# Fitting a minibinder to a coral EGF-like domain-containing protein

An exposed β-strand poses a double chemical problem: its backbone offers hydrogen bonds with a strict geometry, while the side chains around it form a patchwork of charged and nonpolar surface. The target here, an EGF-like domain-containing protein from stony corals (Scleractinia), presented such a strand alongside loops and a helix.

Target sequence: MKTFVSVCVLLCLVPEFHAAPKLTCIRSLKCPVMHQGCYVVDGLCRCDQALCCNNPFNYSTLESCLADNALQLEDPCKDDPCKNNGYCVQLMGQSSYRCDCYGTGYFGPHCHKKCPKDARKEIYSLKGQTEEHARSRKRYLMACL

Starting 88-residue minibinder: GVPFRVKVERLGENRFRVTVYYEDDSKYEFIAEAGETKEIPLPDGRIIKAFFALESQLPGMNPKSNYIIVIFYDENNRIIEILRIRLK

Co-folded model of the target and the binder:
């Protein structure tokens, strides 16, 4: 890899499970040591820097944090749940998947419903509706555009 | 989360065509290589940065993985979303 990768921590403000908590930073003007590393907050890896006498980070790299924490969950895409060549996508820190159906001619939670002939018209007719069913259908129909 | 959706098509061992679908039905398309960070402009003028990595090339990961990891950052370089996408 010819480029140095600057990696920043995703802080997802979702409650509250700390599978691998950050170690306490012991601060002293007598040991101004800069540490860089990663730890887990709310099931997600976060990387940061700290001036500590000790290294408060559980991982030296984002990759090692991900290997231990985000990818130890069961693979929700293993059974190929997305039909008609849809893309199975996992949002990291969650055990579920979504199907992205762009360019397939299908929509729905598994790319299993055939796109209507005028998806823009149907999406427009759902505009402003607040019911969850209508908002969900509108969201899925975006793949037909 | 990010206010768009992405499609990632593999073009070669480390090369991908990335299509960004915005909420206003517009698109932004670019080529990315594994290990690259690319900028994705938003309609409101903000920039989202996207880092692309093959899971098989990350230390400690399954070397036979057929997934791409996409990390999105805000303008302050904070991670706002991480996607794990199964490649075809």
């Amino acid at each position: 890899m010819k480029t140095f990768v600057s990696v920043c921590v995703l802080l997802c403000l979702v409650p509250e499970f700390h599978a691998a908590p950050k170690l306490t930073c012991i601060r002293s003007l007598k040991c101004p040591v800069m540490h860089q590393g990663c730890y887990v907050v709310d099931g997600l890896c976060r990387c940061d820097q700290a001036l500590c006498c000790n290294n408060p980070f559980n991982y030296s790299t984002l990759e090692s944090c991900l290997a231990d924490n985000a990818l130890q969950l069961e693979d929700p895409c293993k059974d190929d749940p997305c039909k008609n060549n849809g893309y199975c996508v996992q949002l990291m820190g969650q055990s579920s998947y979504r199907c992205d159906c762009y360019g397939t001619g299908y929509f729905g939670p598994h790319c299993h419903k055939k796109c209507p002939k005028d998806a823009r018209k149907e999406i427009y007719s759902l505009k402003g509706q607040t019911e969850e069913h209508a908002r969900s259908r509108k969201r899925y129909l975006m793949a037909c555009l | 989360g990010v206010p768009f959706r992405v499609k990632v098509e593999r073009l070669g061992e480390n090369r991908f065509r990335v299509t960004v679908y915005y909420e206003d039905d517009s698109k932004y398309e670019f080529i990315a290589e594994a290990g690259e960070t690319k900028e994705i402009p938003l309609p409101d003028g903000r920039i989202i940065k996207a880092f692309f990595a093959l899971e098989s090339q990350l230390p400690g990961m399954n070397p036979k993985s057929n997934y791409i990891i996409v990390i999105f950052y805000d303008e302050n370089n904070r991670i706002i979303e991480i996607l794990r996408i199964r490649l075809k």

All structures and binding outcomes below were predicted by computer, not measured. Each mutant was made from, and compared with, the best design up to that point, called the parent.

## V to A at position 6, I to L at position 80, R to P at position 84

Binder V6 grazed target D100, and binder I80 grazed target L10. Binder R84, in strand 7, hydrogen-bonded to target Q90 through both backbone and side chain and lay against target M92.

The predicted effect of these mutations on binding was detrimental, and the mutant could not be placed reliably on the target. Proline lacks the amide hydrogen used in strand pairing, making it a plausible cause, although it was not tested alone.

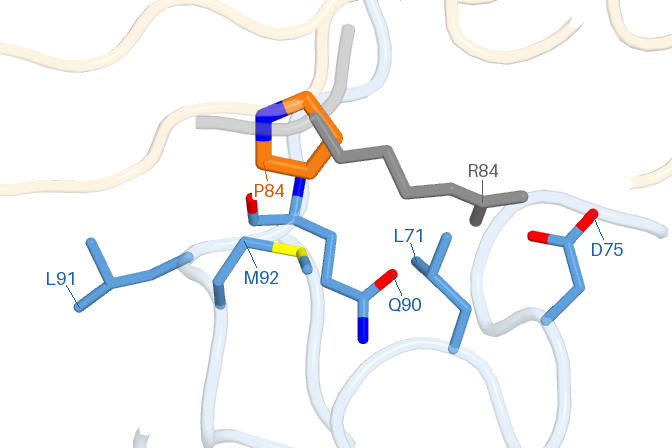
R to P at position 84, overlaid on the parent's pose near target Q90 and M92, with the old side chain gray, the new one orange and target residues blue. The close-ups each come from a single predicted structure, whose polar contacts are dashed; the discussion ignores those that don't recur across predictions.

## E to F at position 55

Binder E55, in a loop, had no lasting contact with the target. In the model, phenylalanine here seemed not to matter for binding. The ring met target A70, but binder M61 lost target L66 and binder Y67 lost target C77, so gain and losses may have canceled.

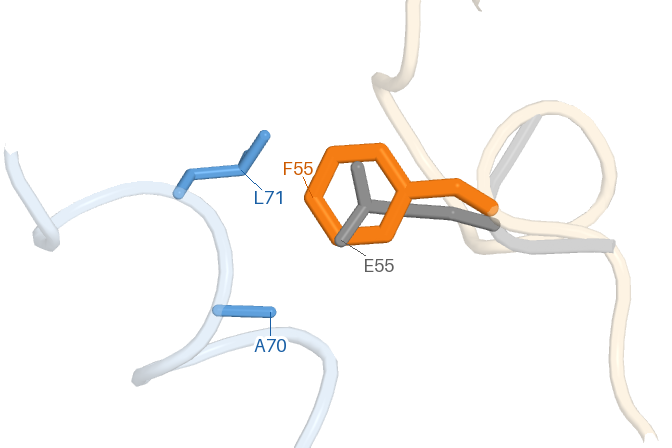
E to F at position 55, with target A70 and L71.

## L to V at position 83

Binder L83 rested on target V89 and L91. When introduced here, valine had no appreciable effect on predicted binding. It reached only target V89, suggesting that this position's contact with L91 was dispensable.

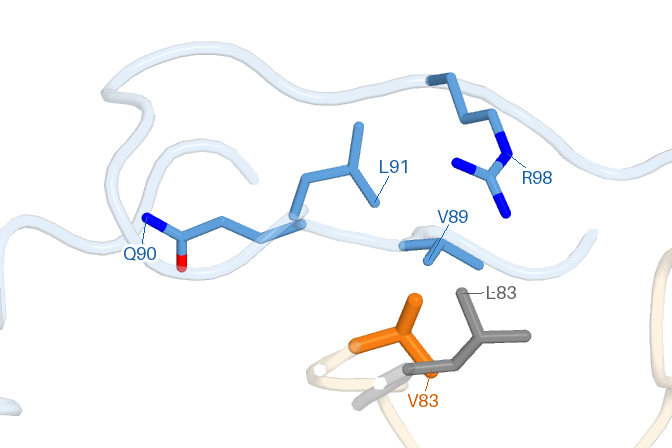
L to V at position 83, with target V89 and L91.

## I to K at position 85

Binder I85, which lay against target V89, was changed to lysine. The computed outcome for binding was a decline, with no dependable arrangement of the complex. A charged group was probably costly to bury beside a nonpolar valine.

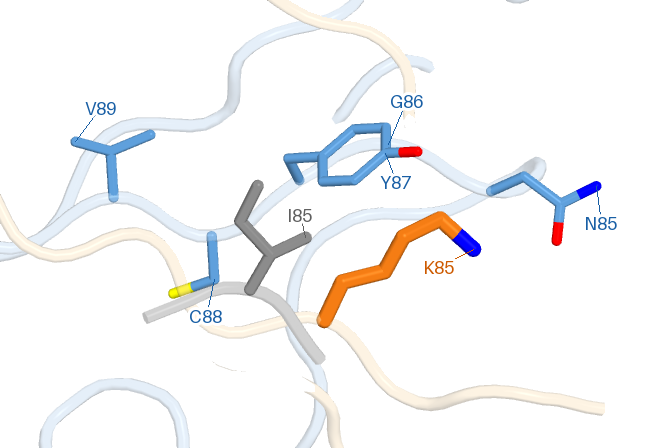
I to K at position 85, with target Y87 and V89.

## V to L at position 6, R to E at position 78

Binder V6 only brushed target D100, and binder R78 had no steady partner. The pair's predicted effect on binding was neutral.

The binder shifted, bringing its R5 against target D100 and its M61 away from target L66. Binder L6 and E78 merely skimmed target D100 and R46, respectively, perhaps too lightly to matter.

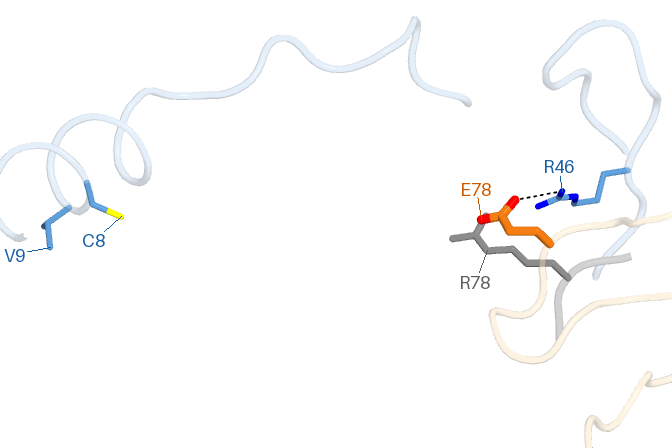
R to E at position 78, with target R46.

## I to L at position 79

Binder I79 sat in a loop without a consistent target contact. Exchanging it for leucine seemed to make little difference to modelled binding. In a shifted pose, binder L79 met target C47 and binder R84 settled against target Q90, yet these added contacts brought no evident benefit.

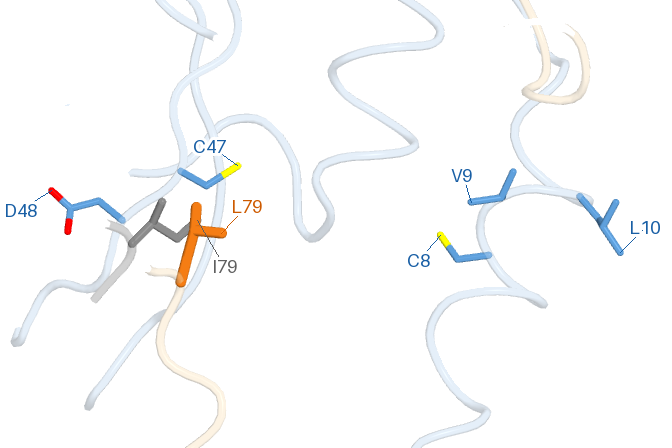
I to L at position 79, with target C47 and D48.

## V to R at position 6

Binder V6, in strand 1, lay just within reach of target D100. When introduced here, arginine impaired predicted binding, and no well-defined complex emerged. Since leucine had been tolerated in a double mutant, arginine's charge or length may have been the difficulty, despite the nearby aspartate.

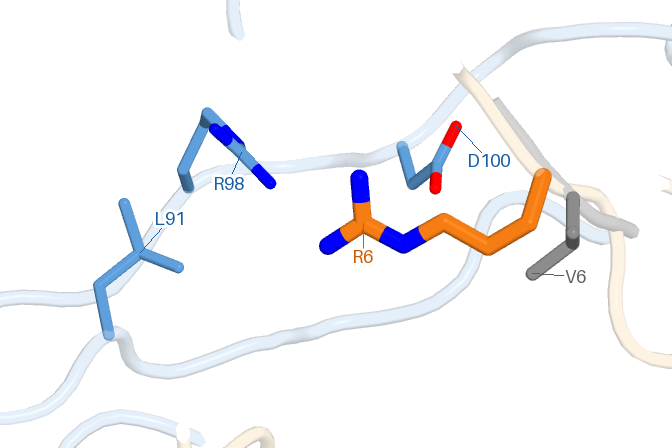
V to R at position 6, with target R98 and D100.

## R to V at position 84

Binder R84, bonded to target Q90 and touching M92, was changed to valine. The expected outcome for binding was a steep decline, and the binder's placement became uncertain. Valine suits β-strands, so the loss probably reflected a need for arginine's reach and polar tip.

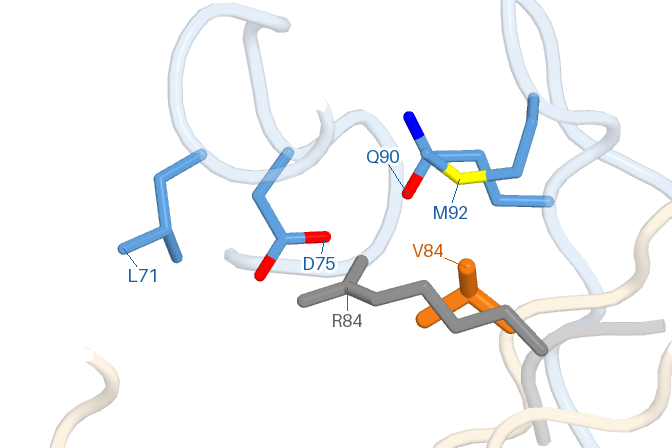
R to V at position 84, with target D75, Q90 and M92.

## E to W at position 81

Binder E81 leaned on target L91. The predicted effect of tryptophan on binding was detrimental, leaving no trustworthy pose. Although an indole might be expected to suit a neighboring leucine, it may have been too bulky here.

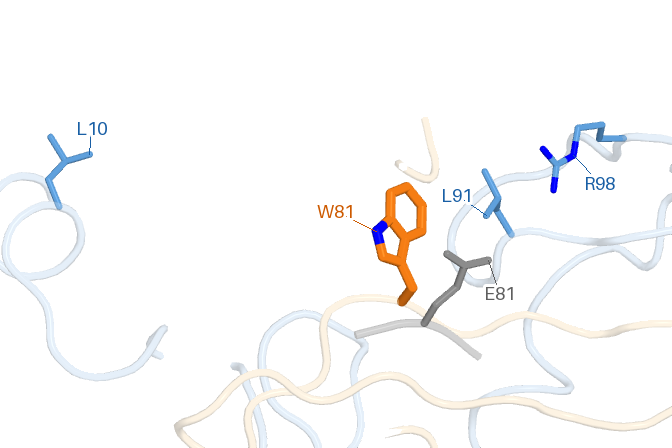
E to W at position 81, with target L91 and R98.

## D to G at position 25, I to T at position 82, R to K at position 86

Binder D25 formed a salt bridge with target R120 and touched L145. Binder I82 lay against target M92 and paired with its backbone. Binder R86 touched target C77, hydrogen-bonded to the backbones of C77 and C88, and formed a salt bridge with D80.

In the model, this combination seemed to help binding greatly, and the mutant became the parent.

The pose shifted, and binder G25 kept only glancing contact with target R120 and L145, while binder T82 and K86 preserved their predecessors' interactions. Smaller side chains may have let the binder seat better, but the contacts did not explain the gain, and no single mutation could be credited.

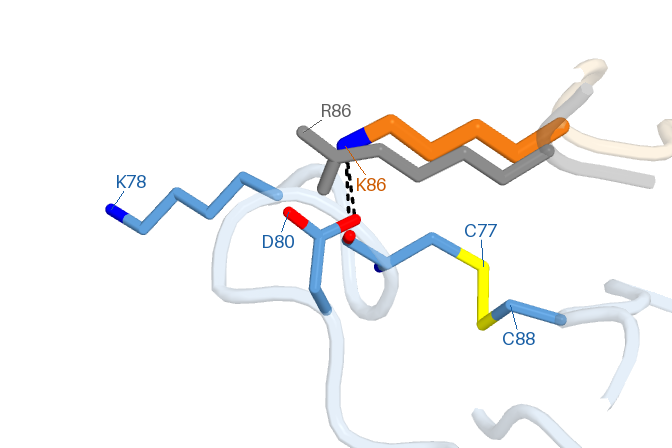
R to K at position 86, with target C77, D80 and C88.

## R to P at position 5, M to N at position 61, T to I at position 82

Binder R5 formed a salt bridge with target D100 and lay against Y102 and the like-charged R98. Binder M61 grazed target L66, and binder T82 paired with target M92. When introduced together, these mutations severely impaired predicted binding.

The binder moved, and its P5 retained only target Y102. Binder N61 met target L71, and binder I82 added contacts with target L44, C45 and L66. Losing the salt bridge and placing proline in a strand may have outweighed these additions, though the mutations were not separated.

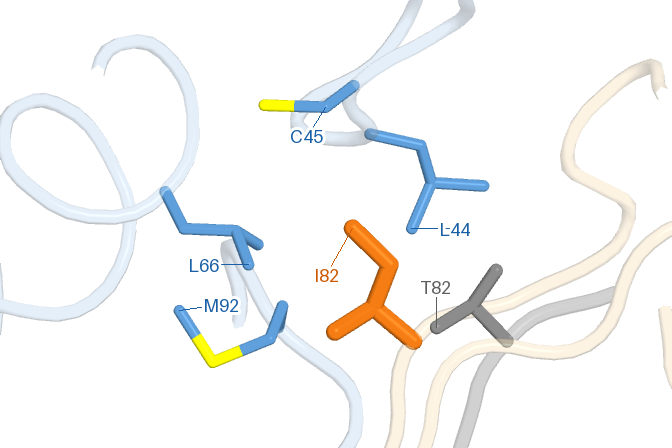
T to I at position 82, with target L44, C45, L66 and M92.

## R to L at position 84

In this parent, binder R84 formed a salt bridge with target D75, besides pairing with Q90 and touching M92. It was changed to leucine, and the computed outcome for binding was a decline.

In a shifted pose, binder L84 kept the backbone bond and the M92 contact but lost the salt bridge. As with valine, a hydrocarbon apparently could not replace the guanidinium group.

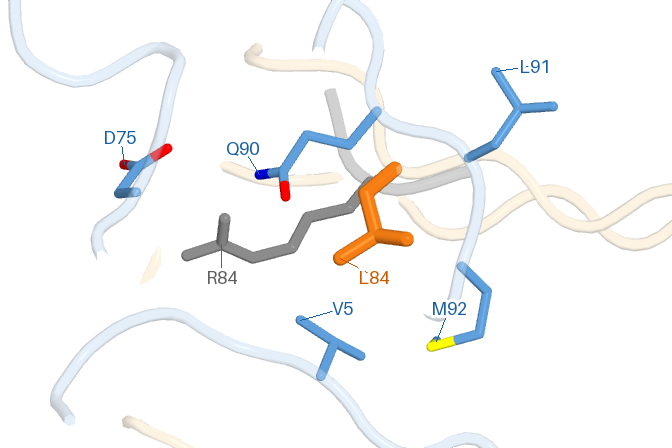
R to L at position 84, with target D75, Q90 and M92.

## L to Y at position 83, K to Q at position 88

Binder L83 covered target V89 and L91. Binder K88 hydrogen-bonded to the target backbone at N85 and G86 and lay along Y87. The pair's predicted effect on binding was strongly detrimental.

Binder Y83 kept both nonpolar contacts and hydrogen-bonded to target R98, but binder Q88 disengaged. As the pose shifted, binder R84 lost its salt bridge, binder Y67 left target C77, and binder K86 lost its hydrogen bond to that cysteine. The larger ring, the missing lysine or both could have been responsible.

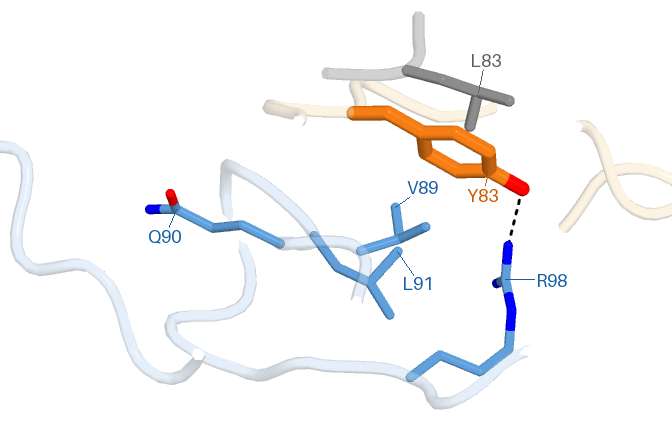
L to Y at position 83, with target V89, L91 and R98.

## K to Q at position 7, Y to F at position 21

Binder K7 rested on target Y87, and binder Y21 on target Y102. Judging by the prediction, these mutations seemed to hurt binding.

Both contacts survived a change of pose, and binder Q7 gained a hydrogen bond to the backbone of target Y102. The contacts therefore offered no clear explanation.

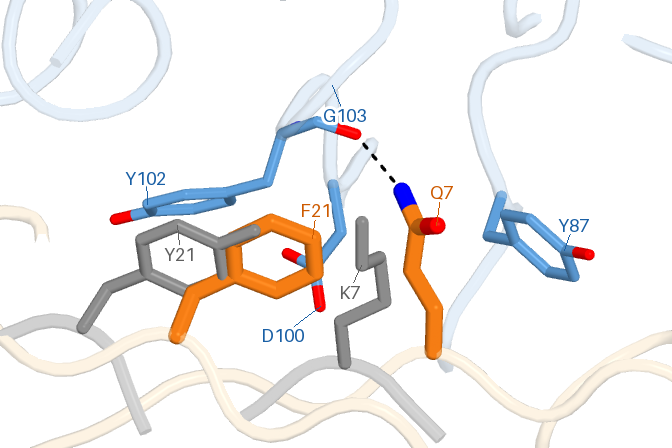
K to Q at position 7 and Y to F at position 21, with target Y87 and Y102.

## E to R at position 9

Binder E9 lightly touched target Y87. When introduced here, arginine impaired modelled binding. Binder R9 found no steady partner, and binder R84 lost its salt bridge to target D75. Another positive charge may have unsettled a binder strand that already carried R5 and K7.

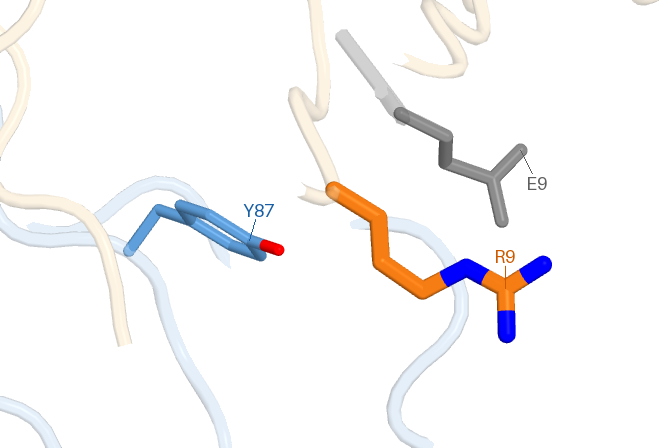
E to R at position 9, with target Y87.

## I to V at position 71, L to I at position 83

Binder I71 had no persistent target contact in this parent, while binder L83 lay on target V89 and L91. Both were changed, and the predicted outcome for binding was an improvement. This mutant became the parent.

Binder I83 kept both partners, and binder V71 and I69 now met target L66. Binder F51 reached target L62 and binder L58 reached target A67, although binder K88 lost its hydrogen bond to target N85. Closer nonpolar packing on the target helix was a likely reason, with the credit belonging to the pair.

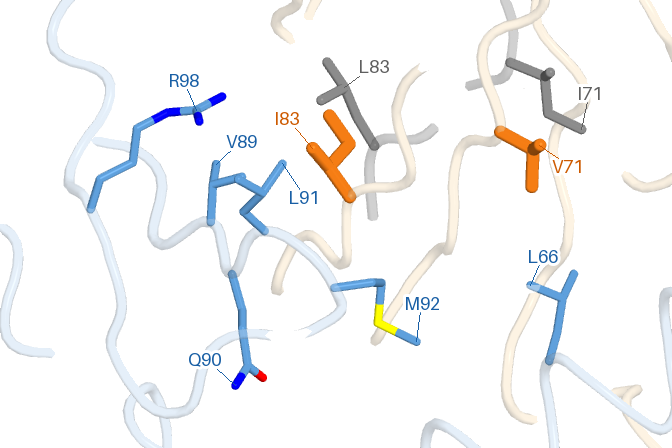
L to I at position 83 and I to V at position 71, with target L66, V89 and L91.

## E to Y at position 55

Binder E55 now grazed target A70. The predicted effect of tyrosine on binding was favorable, and the mutation was carried forward.

Binder Y55 itself still only brushed A70. Binder P59, however, gained target A67, and binder R84 traded its salt bridge for hydrogen bonds to the target backbone at A70 and E74. Binder L58 and Y67 lost contact with target L66 and C77, respectively. The benefit was probably indirect. Phenylalanine had been neutral in a different parent, so either the hydroxyl or the surroundings could have made the difference.

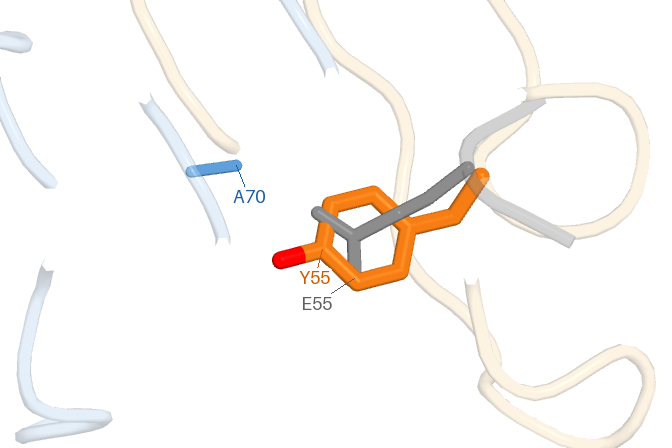
E to Y at position 55, with target A70.

## K to T at position 7, E to S at position 9

Binder K7 lay against target Y87, which binder E9 only just reached. The two mutations seemed not to matter for computed binding. Binder T7 kept the contact and binder S9 hydrogen-bonded to the same tyrosine, perhaps merely replacing a bond to water.

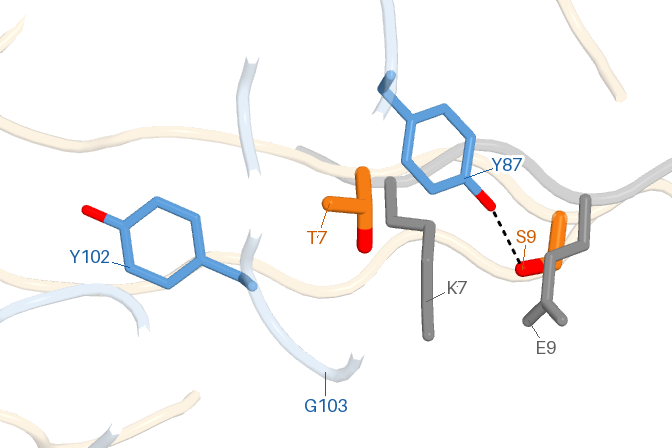
K to T at position 7 and E to S at position 9, with target Y87 and Y102.

## M to G at position 61

Binder M61 lay across target A67 and L71. When introduced into this loop, glycine impaired predicted binding.

Binder G61 scarcely reached target L71, and binder P59 lost target S64. Binder Y55 gained contact with target L71 and hydrogen bonds to the helix backbone, but these apparently did not make up for methionine's nonpolar surface or for a looser loop.

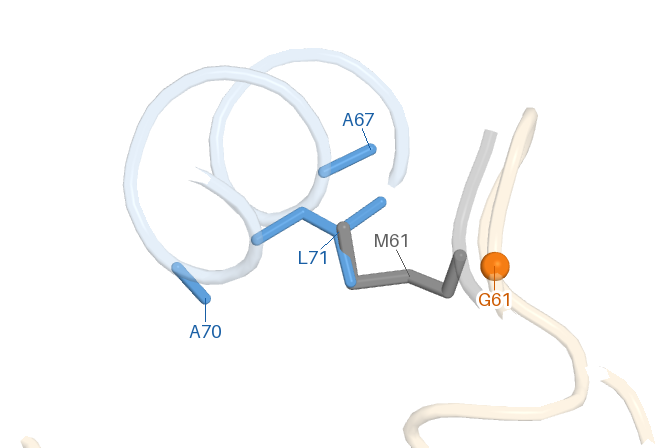
M to G at position 61, with target A67 and L71.

## The resulting design and the target's preferences

The best design overall was the mutant that introduced E to Y at position 55. It also carried G25, V71, T82, I83 and K86. Its predicted binding was far better than that of the starting design, and its interface was modelled with confidence.

Final sequence: GVPFRVKVERLGENRFRVTVYYEDGSKYEFIAEAGETKEIPLPDGRIIKAFFALYSQLPGMNPKSNYIIVVFYDENNRIIETIRIKLK

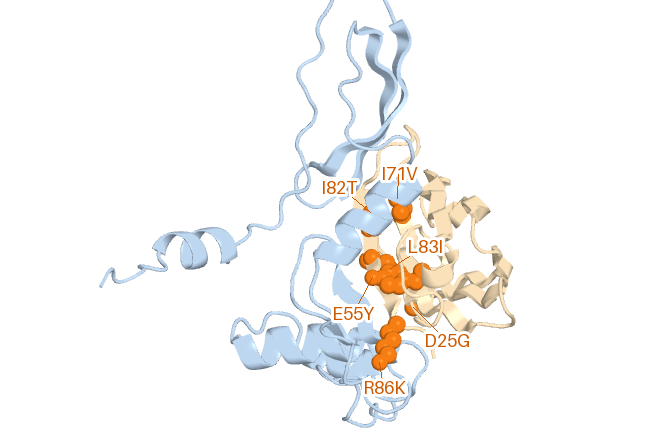
The whole final complex, with the target pale blue, the binder pale orange and side chains that differ from the start as orange spheres.

The predictions favored a binder whose strand 7 paired, through positions 82, 84 and 86, with the backbone of target M92, Q90 and C88. Arginine was preferred at binder position 84, where it could reach polar groups of the target. Moderately sized aliphatic residues suited binder positions 83 and 85, over target V89. Binder K86 supplied a positive charge for target D80, and binder K88 held the target backbone at G86. Binder G25, T82 and K86 were supported only as a set.

On the target helix from L62 to L71, the predictions favored nonpolar cover from binder F51, L58, P59, M61, I69 and V71, with tyrosine at position 55. Elsewhere, the best design set binder R5 against target D100, binder Y21 against target Y102, and binder K7 against target Y87.

The predictions disfavored valine or leucine at binder position 84, lysine at 85, tryptophan at 81, arginine at 6 or 9, and glycine at 61. Combinations containing a strand proline also fared poorly, as did binder Y83 with Q88 and Q7 with F21. Added contacts alone were no assurance of better predicted binding.